The binder covers a patch of helices and loops on a DinB-like domain-containing protein from Propionibacteriales, a surface where aromatic side chains mingle with acidic and basic ones.

Target sequence: MQAAWAETVASTPPSLLDAHVEDEWSLVETLRHLVLATDAWLRGGVLGVEQPFHELGLIFTGAGEMGFDMSIFRTDTPGFEEVVAVRAERQAMVTELLATATPELLAEERRNPWGGDDWKPTVGDCVRVILEEEWAHLRYVRRDLALLGEKSVAGS

Starting minibinder, 78 residues: MADSEKSKKALEKIKKKLLKAIEKGEVTAEIVREFRFMYFQMNGSESELARIVEEIMDKGVSNATKEELEELAKLLKQ

Computed backbone of the complex, before any changes:
Amino acid sequence: MQAAWAETVASTPPSLLDAHVEDEWSLVETLRHLVLATDAWLRGGVLGVEQPFHELGLIFTGAGEMGFDMSIFRTDTPGFEEVVAVRAERQAMVTELLATATPELLAEERRNPWGGDDWKPTVGDCVRVILEEEWAHLRYVRRDLALLGEKSVAGS
Amino acid sequence: MADSEKSKKALEKIKKKLLKAIEKGEVTAEIVREFRFMYFQMNGSESELARIVEEIMDKGVSNATKEELEELAKLLKQ
Repeated sequence: MQAAWAETVASTPPSLLDAHVEDEWSLVETLRHLVLATDAWLRGGVLGVEQPFHELGLIFTGAGEMGFDMSIFRTDTPGFEEVVAVRAERQAMVTELLATATPELLAEERRNPWGGDDWKPTVGDCVRVILEEEWAHLRYVRRDLALLGEKSVAGS
Repeated sequence: MADSEKSKKALEKIKKKLLKAIEKGEVTAEIVREFRFMYFQMNGSESELARIVEEIMDKGVSNATKEELEELAKLLKQ
């Protein structure tokens, strides 16, 4: 998973870092969303931090209308390097958790960081969601980068 | 965002927005992404509704077929 992400990021030309296919998120926006997802499930879920979100996180555009506090997040376009640095920090925390967690810890219940009472995730569930989001968003980004690479070659 | 009632209201709001977009032929990645986010965090990724949403997200929302969007609308109305 992490090697596949590193390969995808390393192979992306600088001109494509902020590029879009239709209204899909760009690579950089996707990395910002993965920061948010890890903050929610690791810092919010596993660690119990009340306000877990880094300002570089990205949530869907309509979230403010639904009552989420959008003032947490930056409204400018952050630089690729600062996003990668924050993401690397979050990836290291997940790796450390997986390296040190006991089966007993993984089975402990936590609050759903998004407020649902119907599902009470375990620590293991929180990690699984983080990894599922990493994999899902890698697929979306790779699809889009392939399309953008085709258009760049064809249109030049 | 710890309040279960707030999250349920947000999901219903997004569901209605998505249904209207399907009916008008105006579905965007933004709308499906909003629904996916709220639905998955409350319900997980294993339902039939989650499956069709993920299939649409995997193809790219602009590539979704009429049949897929009709199936999505049917499941949203349940």

Nothing here has been made or assayed, so every structure and outcome is computed. Each round alters the working design, the best binder so far, and is compared with it.

## Round 1

Binder R36 forms a salt bridge with target E133 and a hydrogen bond with Y140. What does R to I at position 36 do?

Prediction: Binding is greatly reduced. I36 makes no lasting target contact, probably because a short hydrocarbon side chain can neither reach these partners nor bond with them.

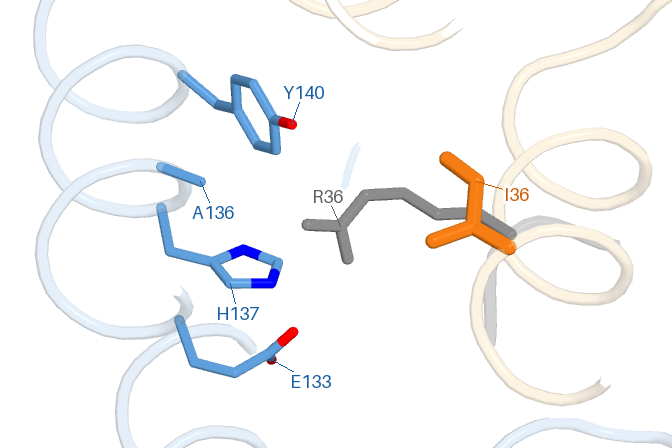
R to I at position 36 near E133 and Y140, with the old side chain gray, the new one orange and target residues blue. The close-ups each come from a single predicted structure, whose polar contacts are dashed; the discussion ignores those that don't recur across predictions.

## Round 2

Binder D3 has no stable contact, while F37 nestles against target H33, L36, I59, F60 and W114. How do D to F at position 3 and F to D at position 37 fare together?

Prediction: The pair ranks lower. F3 grazes target M66, while D37 keeps only F60 and sits near the likewise negative E133. Charge in a largely hydrophobic pocket is the likely cost, though neither substitution is tried alone.

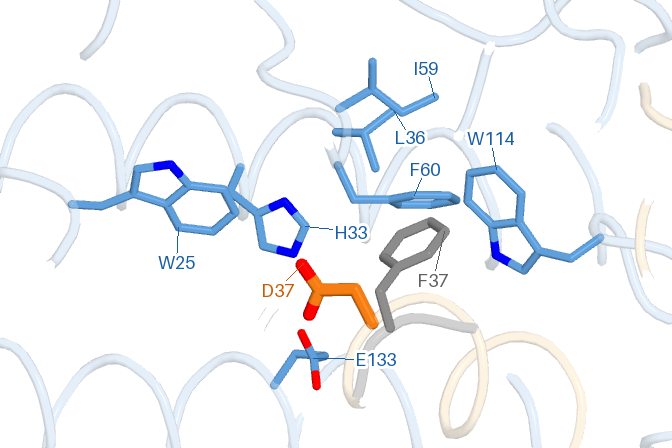
F to D at position 37, with target H33, F60, W114 and E133.

## Round 3

Binder K59 just brushes target R143. Does K to E at position 59 matter?

Prediction: Binding is essentially unchanged. E59 is equally peripheral, apparently too loosely placed for the opposite charge to help.

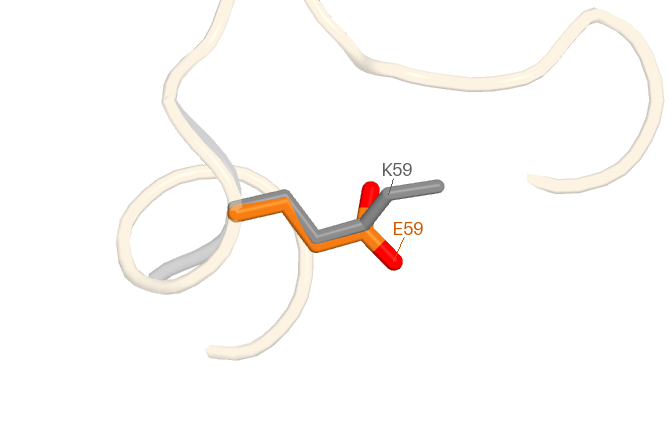
K to E at position 59, with no target residue close enough to draw.

## Round 4

Binder Q41 rests on target W114 and hydrogen-bonds to it, while its backbone bonds to N112. What follows from Q to H at position 41?

Prediction: Binding is stronger, and this becomes the working design. H41 keeps those contacts and both leans on and hydrogen-bonds to target W41. A flat, polar ring plausibly suits the neighboring tryptophans.

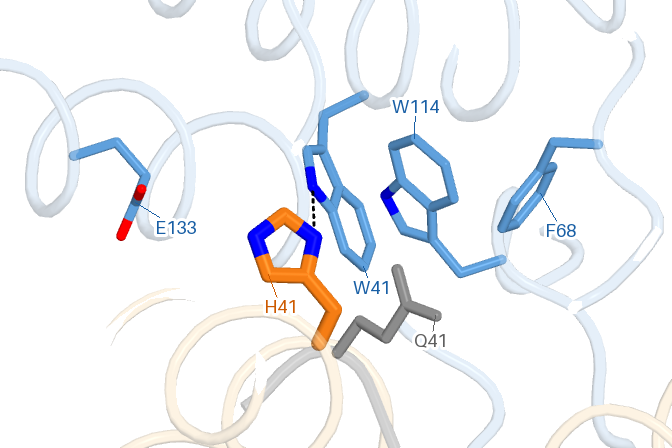
Q to H at position 41, with target W41 and W114.

## Round 5

Binder N43 has no consistent target partner. What about N to I at position 43?

Prediction: The ranking holds about level, so N43 stays. I43 skims target D118, and binder H41 loses its hydrogen bond to target W41, seemingly at little net cost.

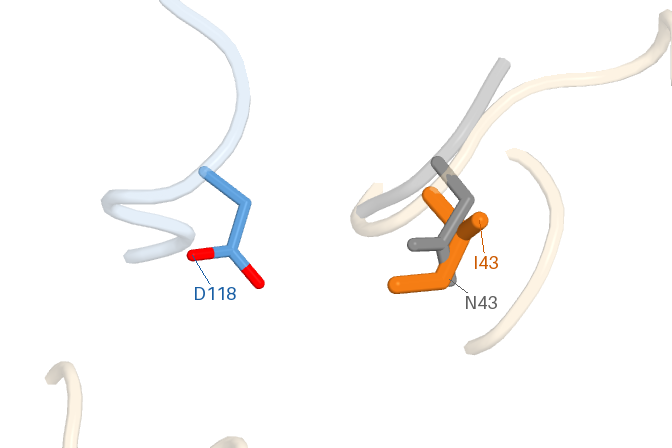
N to I at position 43, near target D118.

## Round 6

Binder S4 lightly touches target D117. How does S to W at position 4 compare?

Prediction: It comes out behind. W4 lies against target F68 and W114, but binder S7 and E34 lose hydrogen bonds to the backbone of target W114 and G62, respectively. The bulky ring may gain its contacts by displacing the binder.

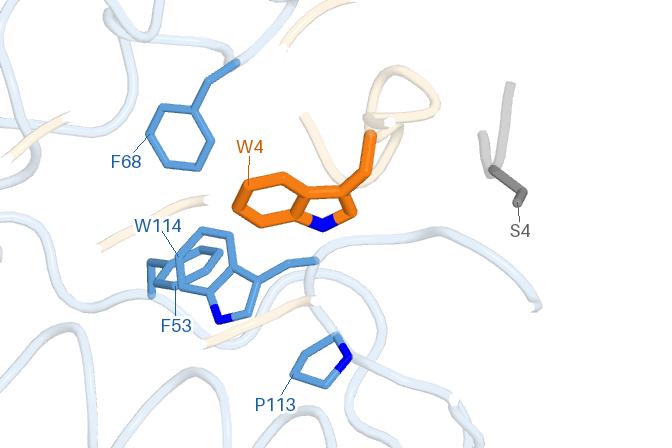
S to W at position 4 near target F68 and W114, with the old binder laid onto the new pose.

## Round 7

Binder K20 makes no regular contact with the target. Does K to E at position 20 register?

Prediction: Binding stays much the same. E20 finds no partner either, which probably explains the indifference to charge.

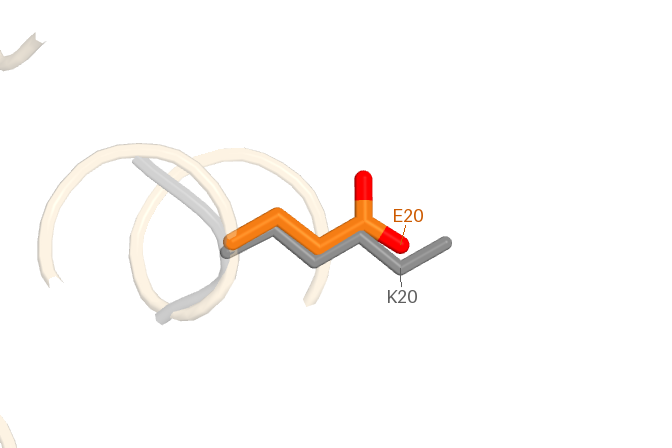
K to E at position 20, with no target residue within drawing range.

## Round 8

Binder F37 occupies the pocket lined by target H33, L36, I59, F60 and W114. What does F to I at position 37 bring?

Prediction: Binding is improved, and the substitution is kept. I37 gives up L36 and I59 but meets W25, while binder M1 and A2 gain contacts with target R111 and P113, respectively. Isoleucine stays hydrophobic, unlike aspartate, and its smaller size may let the binder settle better.

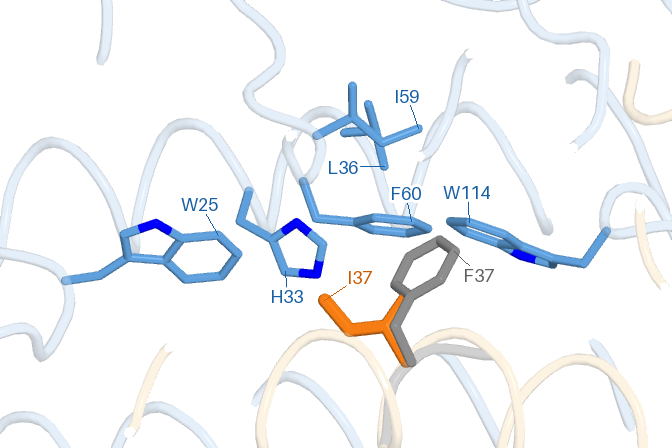
F to I at position 37, with target W25, H33, F60 and W114.

## Round 9

Binder H41 touches target W41, N112, W114 and E133, and M42 lies against M66 and W114. What happens with H to S at position 41 plus M to F at position 42?

Prediction: Binding is weaker. S41 retains N112 and W114 but loses W41 and E133, while F42 adds G116. Losing the histidine ring is a plausible cause, although the two effects cannot be separated.

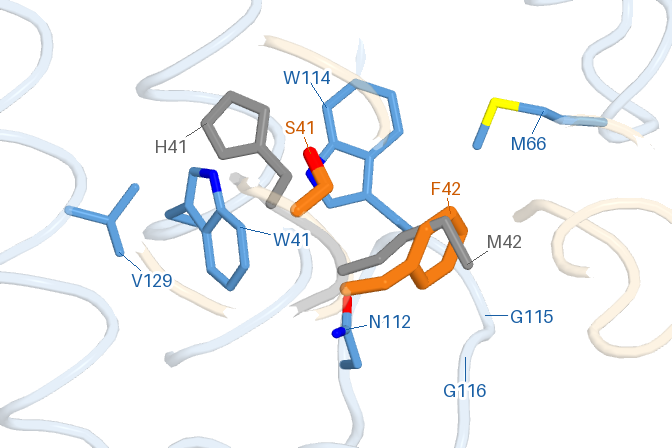
H to S at position 41 and M to F at position 42, with target W41, M66, W114 and G116.

## Round 10

Binder D3 now shares a backbone hydrogen bond with target M66. What is the effect of D to N at position 3?

Prediction: Binding shows no real change. N3 keeps the bond, as expected of a contact that does not use the side chain.

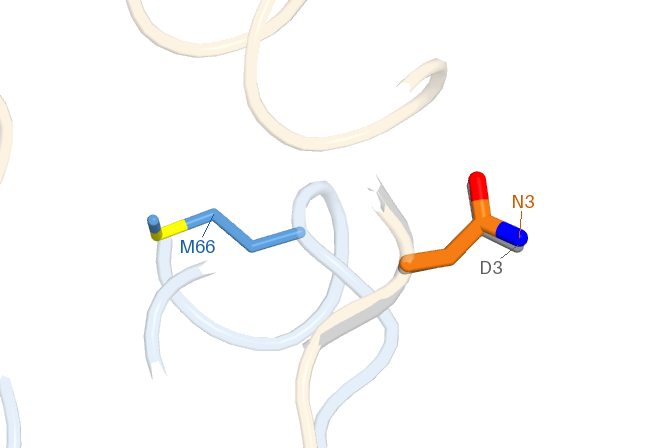
D to N at position 3, beside target M66.

## Round 11

Binder E34 rests on target F60 and bonds to the G62 backbone, while E54 makes a salt bridge with R139 and a hydrogen bond with Y140. Where do E to D at position 34 and E to V at position 54 lead?

Prediction: The design falls far behind. The shorter D34 keeps only F60, and the uncharged V54 merely grazes R139. The lost polar bonds probably explain this, but each substitution's share is unknown.

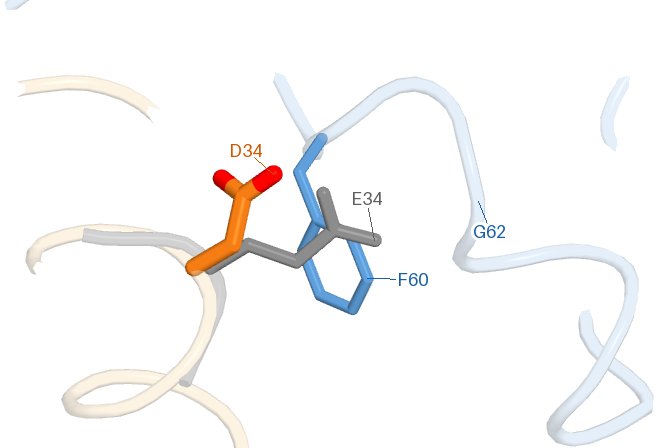
E to D at position 34, with target F60 and G62.

## Round 12

Binder T28 sits at the fringe of target D23, and N43 now brushes D118 and W119. How does T to K at position 28 fare alongside N to I at position 43?

Prediction: The pair ranks higher, and both carry forward. K28 still only skims D23, I43 has no lasting contact, and the backbone of binder V61 bonds to target E24. Lysine may suit this acidic loop, but the contacts explain little. I43 alone was neutral in an earlier design, and K28 is never tried alone.

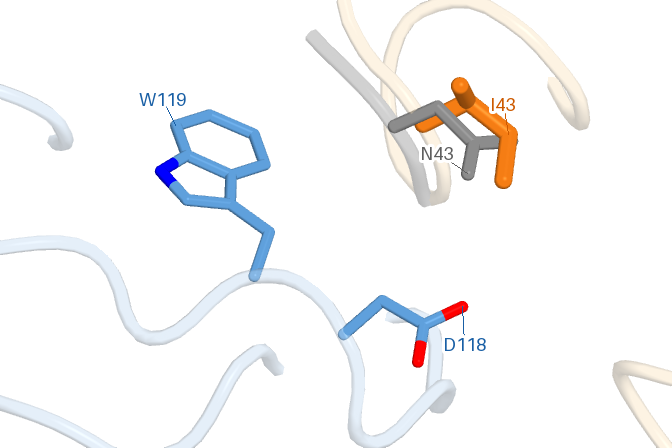
N to I at position 43, near target D118 and W119.

## Round 13

Binder D58 forms a salt bridge with target R139, and its backbone bonds to R143. What does D to E at position 58 change?

Prediction: Binding is about equal, so D58 remains. E58 preserves both bonds and lies along R139, suggesting that either acid serves.

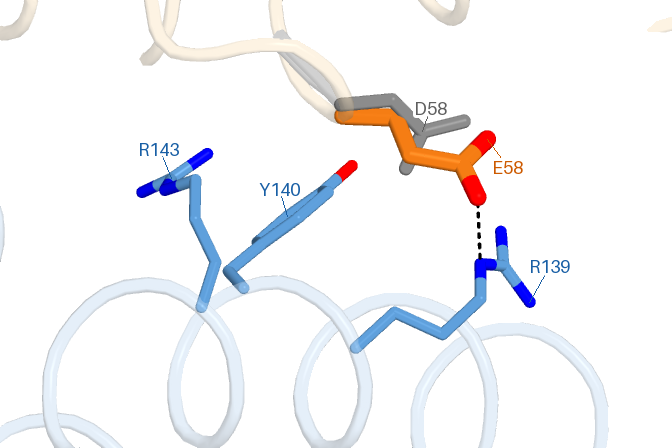
D to E at position 58, with target R139 and R143.

## Round 14

Binder S7 fits against target M66 and G115 and hydrogen-bonds to the W114 backbone. What comes of S to Y at position 7?

Prediction: Binding is much weaker. Y7 touches M66 and W114 but loses the hydrogen bond, and binder M1 leaves target G44 and E50. The ring is probably too large to put a hydroxyl where serine does.

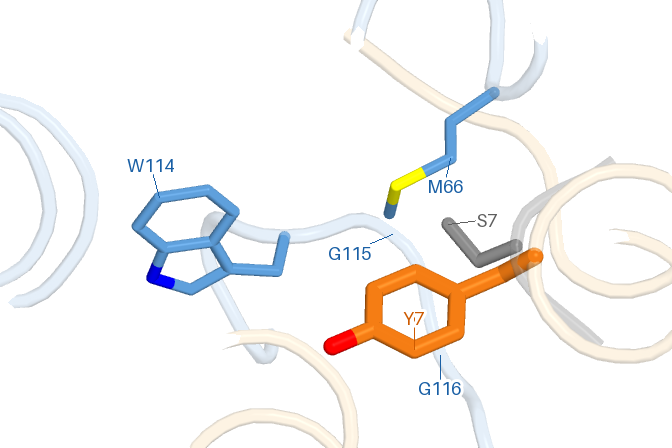
S to Y at position 7, with target M66, W114 and G115.

## Round 15

With binder S7 still touching target M66, G115 and the W114 backbone, how does S to L at position 7 do?

Prediction: It ranks far lower. L7 contacts only G115, and binder M1 again leaves target G44 and E50. Both replacements suggest a tight site suited to a small hydrogen-bonding side chain.

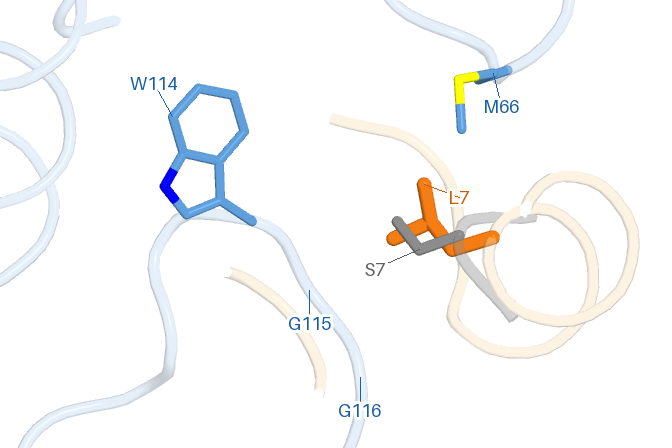
S to L at position 7, with target M66, W114 and G115.

## Round 16

Binder R36 still bonds to target E133 and Y140. What results from R to F at position 36?

Prediction: Binding is sharply reduced. F36 makes only glancing contact with E133. Like isoleucine, it offers neither charge nor a hydrogen-bond donor, so hydrophobic bulk appears unable to replace arginine.

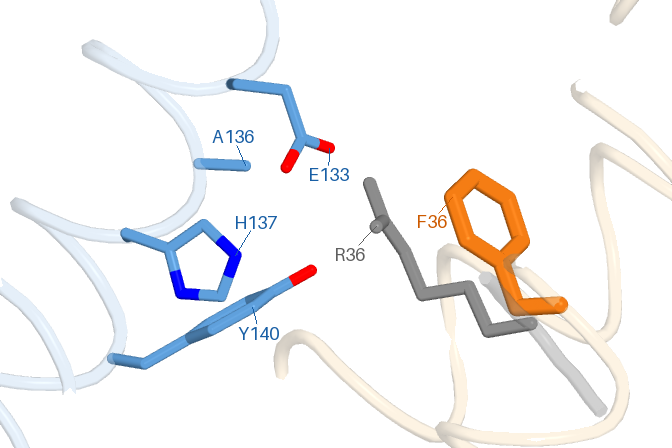
R to F at position 36, with target E133 and Y140.

## What the predictions favor

The best design overall comes from round 12 and ranks far higher than the start, with a confidently modelled interface. It carries T to K at position 28, F to I at position 37, Q to H at position 41 and N to I at position 43.

Final sequence: MADSEKSKKALEKIKKKLLKAIEKGEVKAEIVREFRIMYFHMIGSESELARIVEEIMDKGVSNATKEELEELAKLLKQ

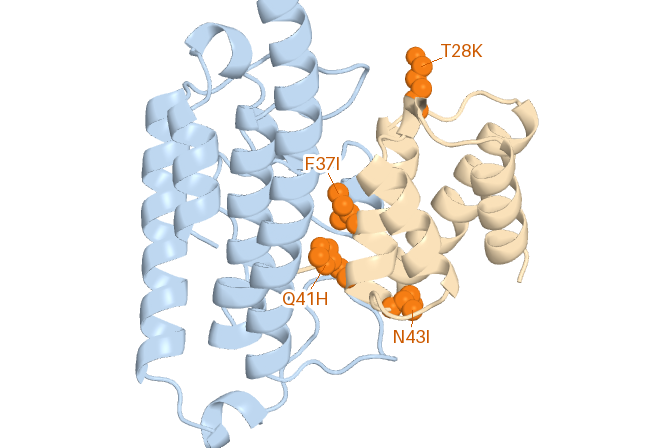
The final complex, with the target pale blue, the binder pale orange and side chains that differ from the start as orange spheres.

The predictions favor a snug hydrophobic center bordered by polar bonds. Binder position 37 does best with isoleucine against target W25, H33, F60 and W114, and position 41 with histidine by target W41 and W114. Position 36 calls for arginine to reach target E133 and Y140, and position 7 for a small serine against the W114 backbone. On evidence from paired substitutions only, glutamates are worth keeping at 34, by target F60, and 54, by R139 and Y140, as is the combination of K28 and I43.

Binder position 58 accepts either acid, and positions 3, 20 and 59 tolerate the charge changes tried. The predictions argue against bulk at 4 and 7, hydrophobic replacements at 36 and, less certainly, negative charge at 37.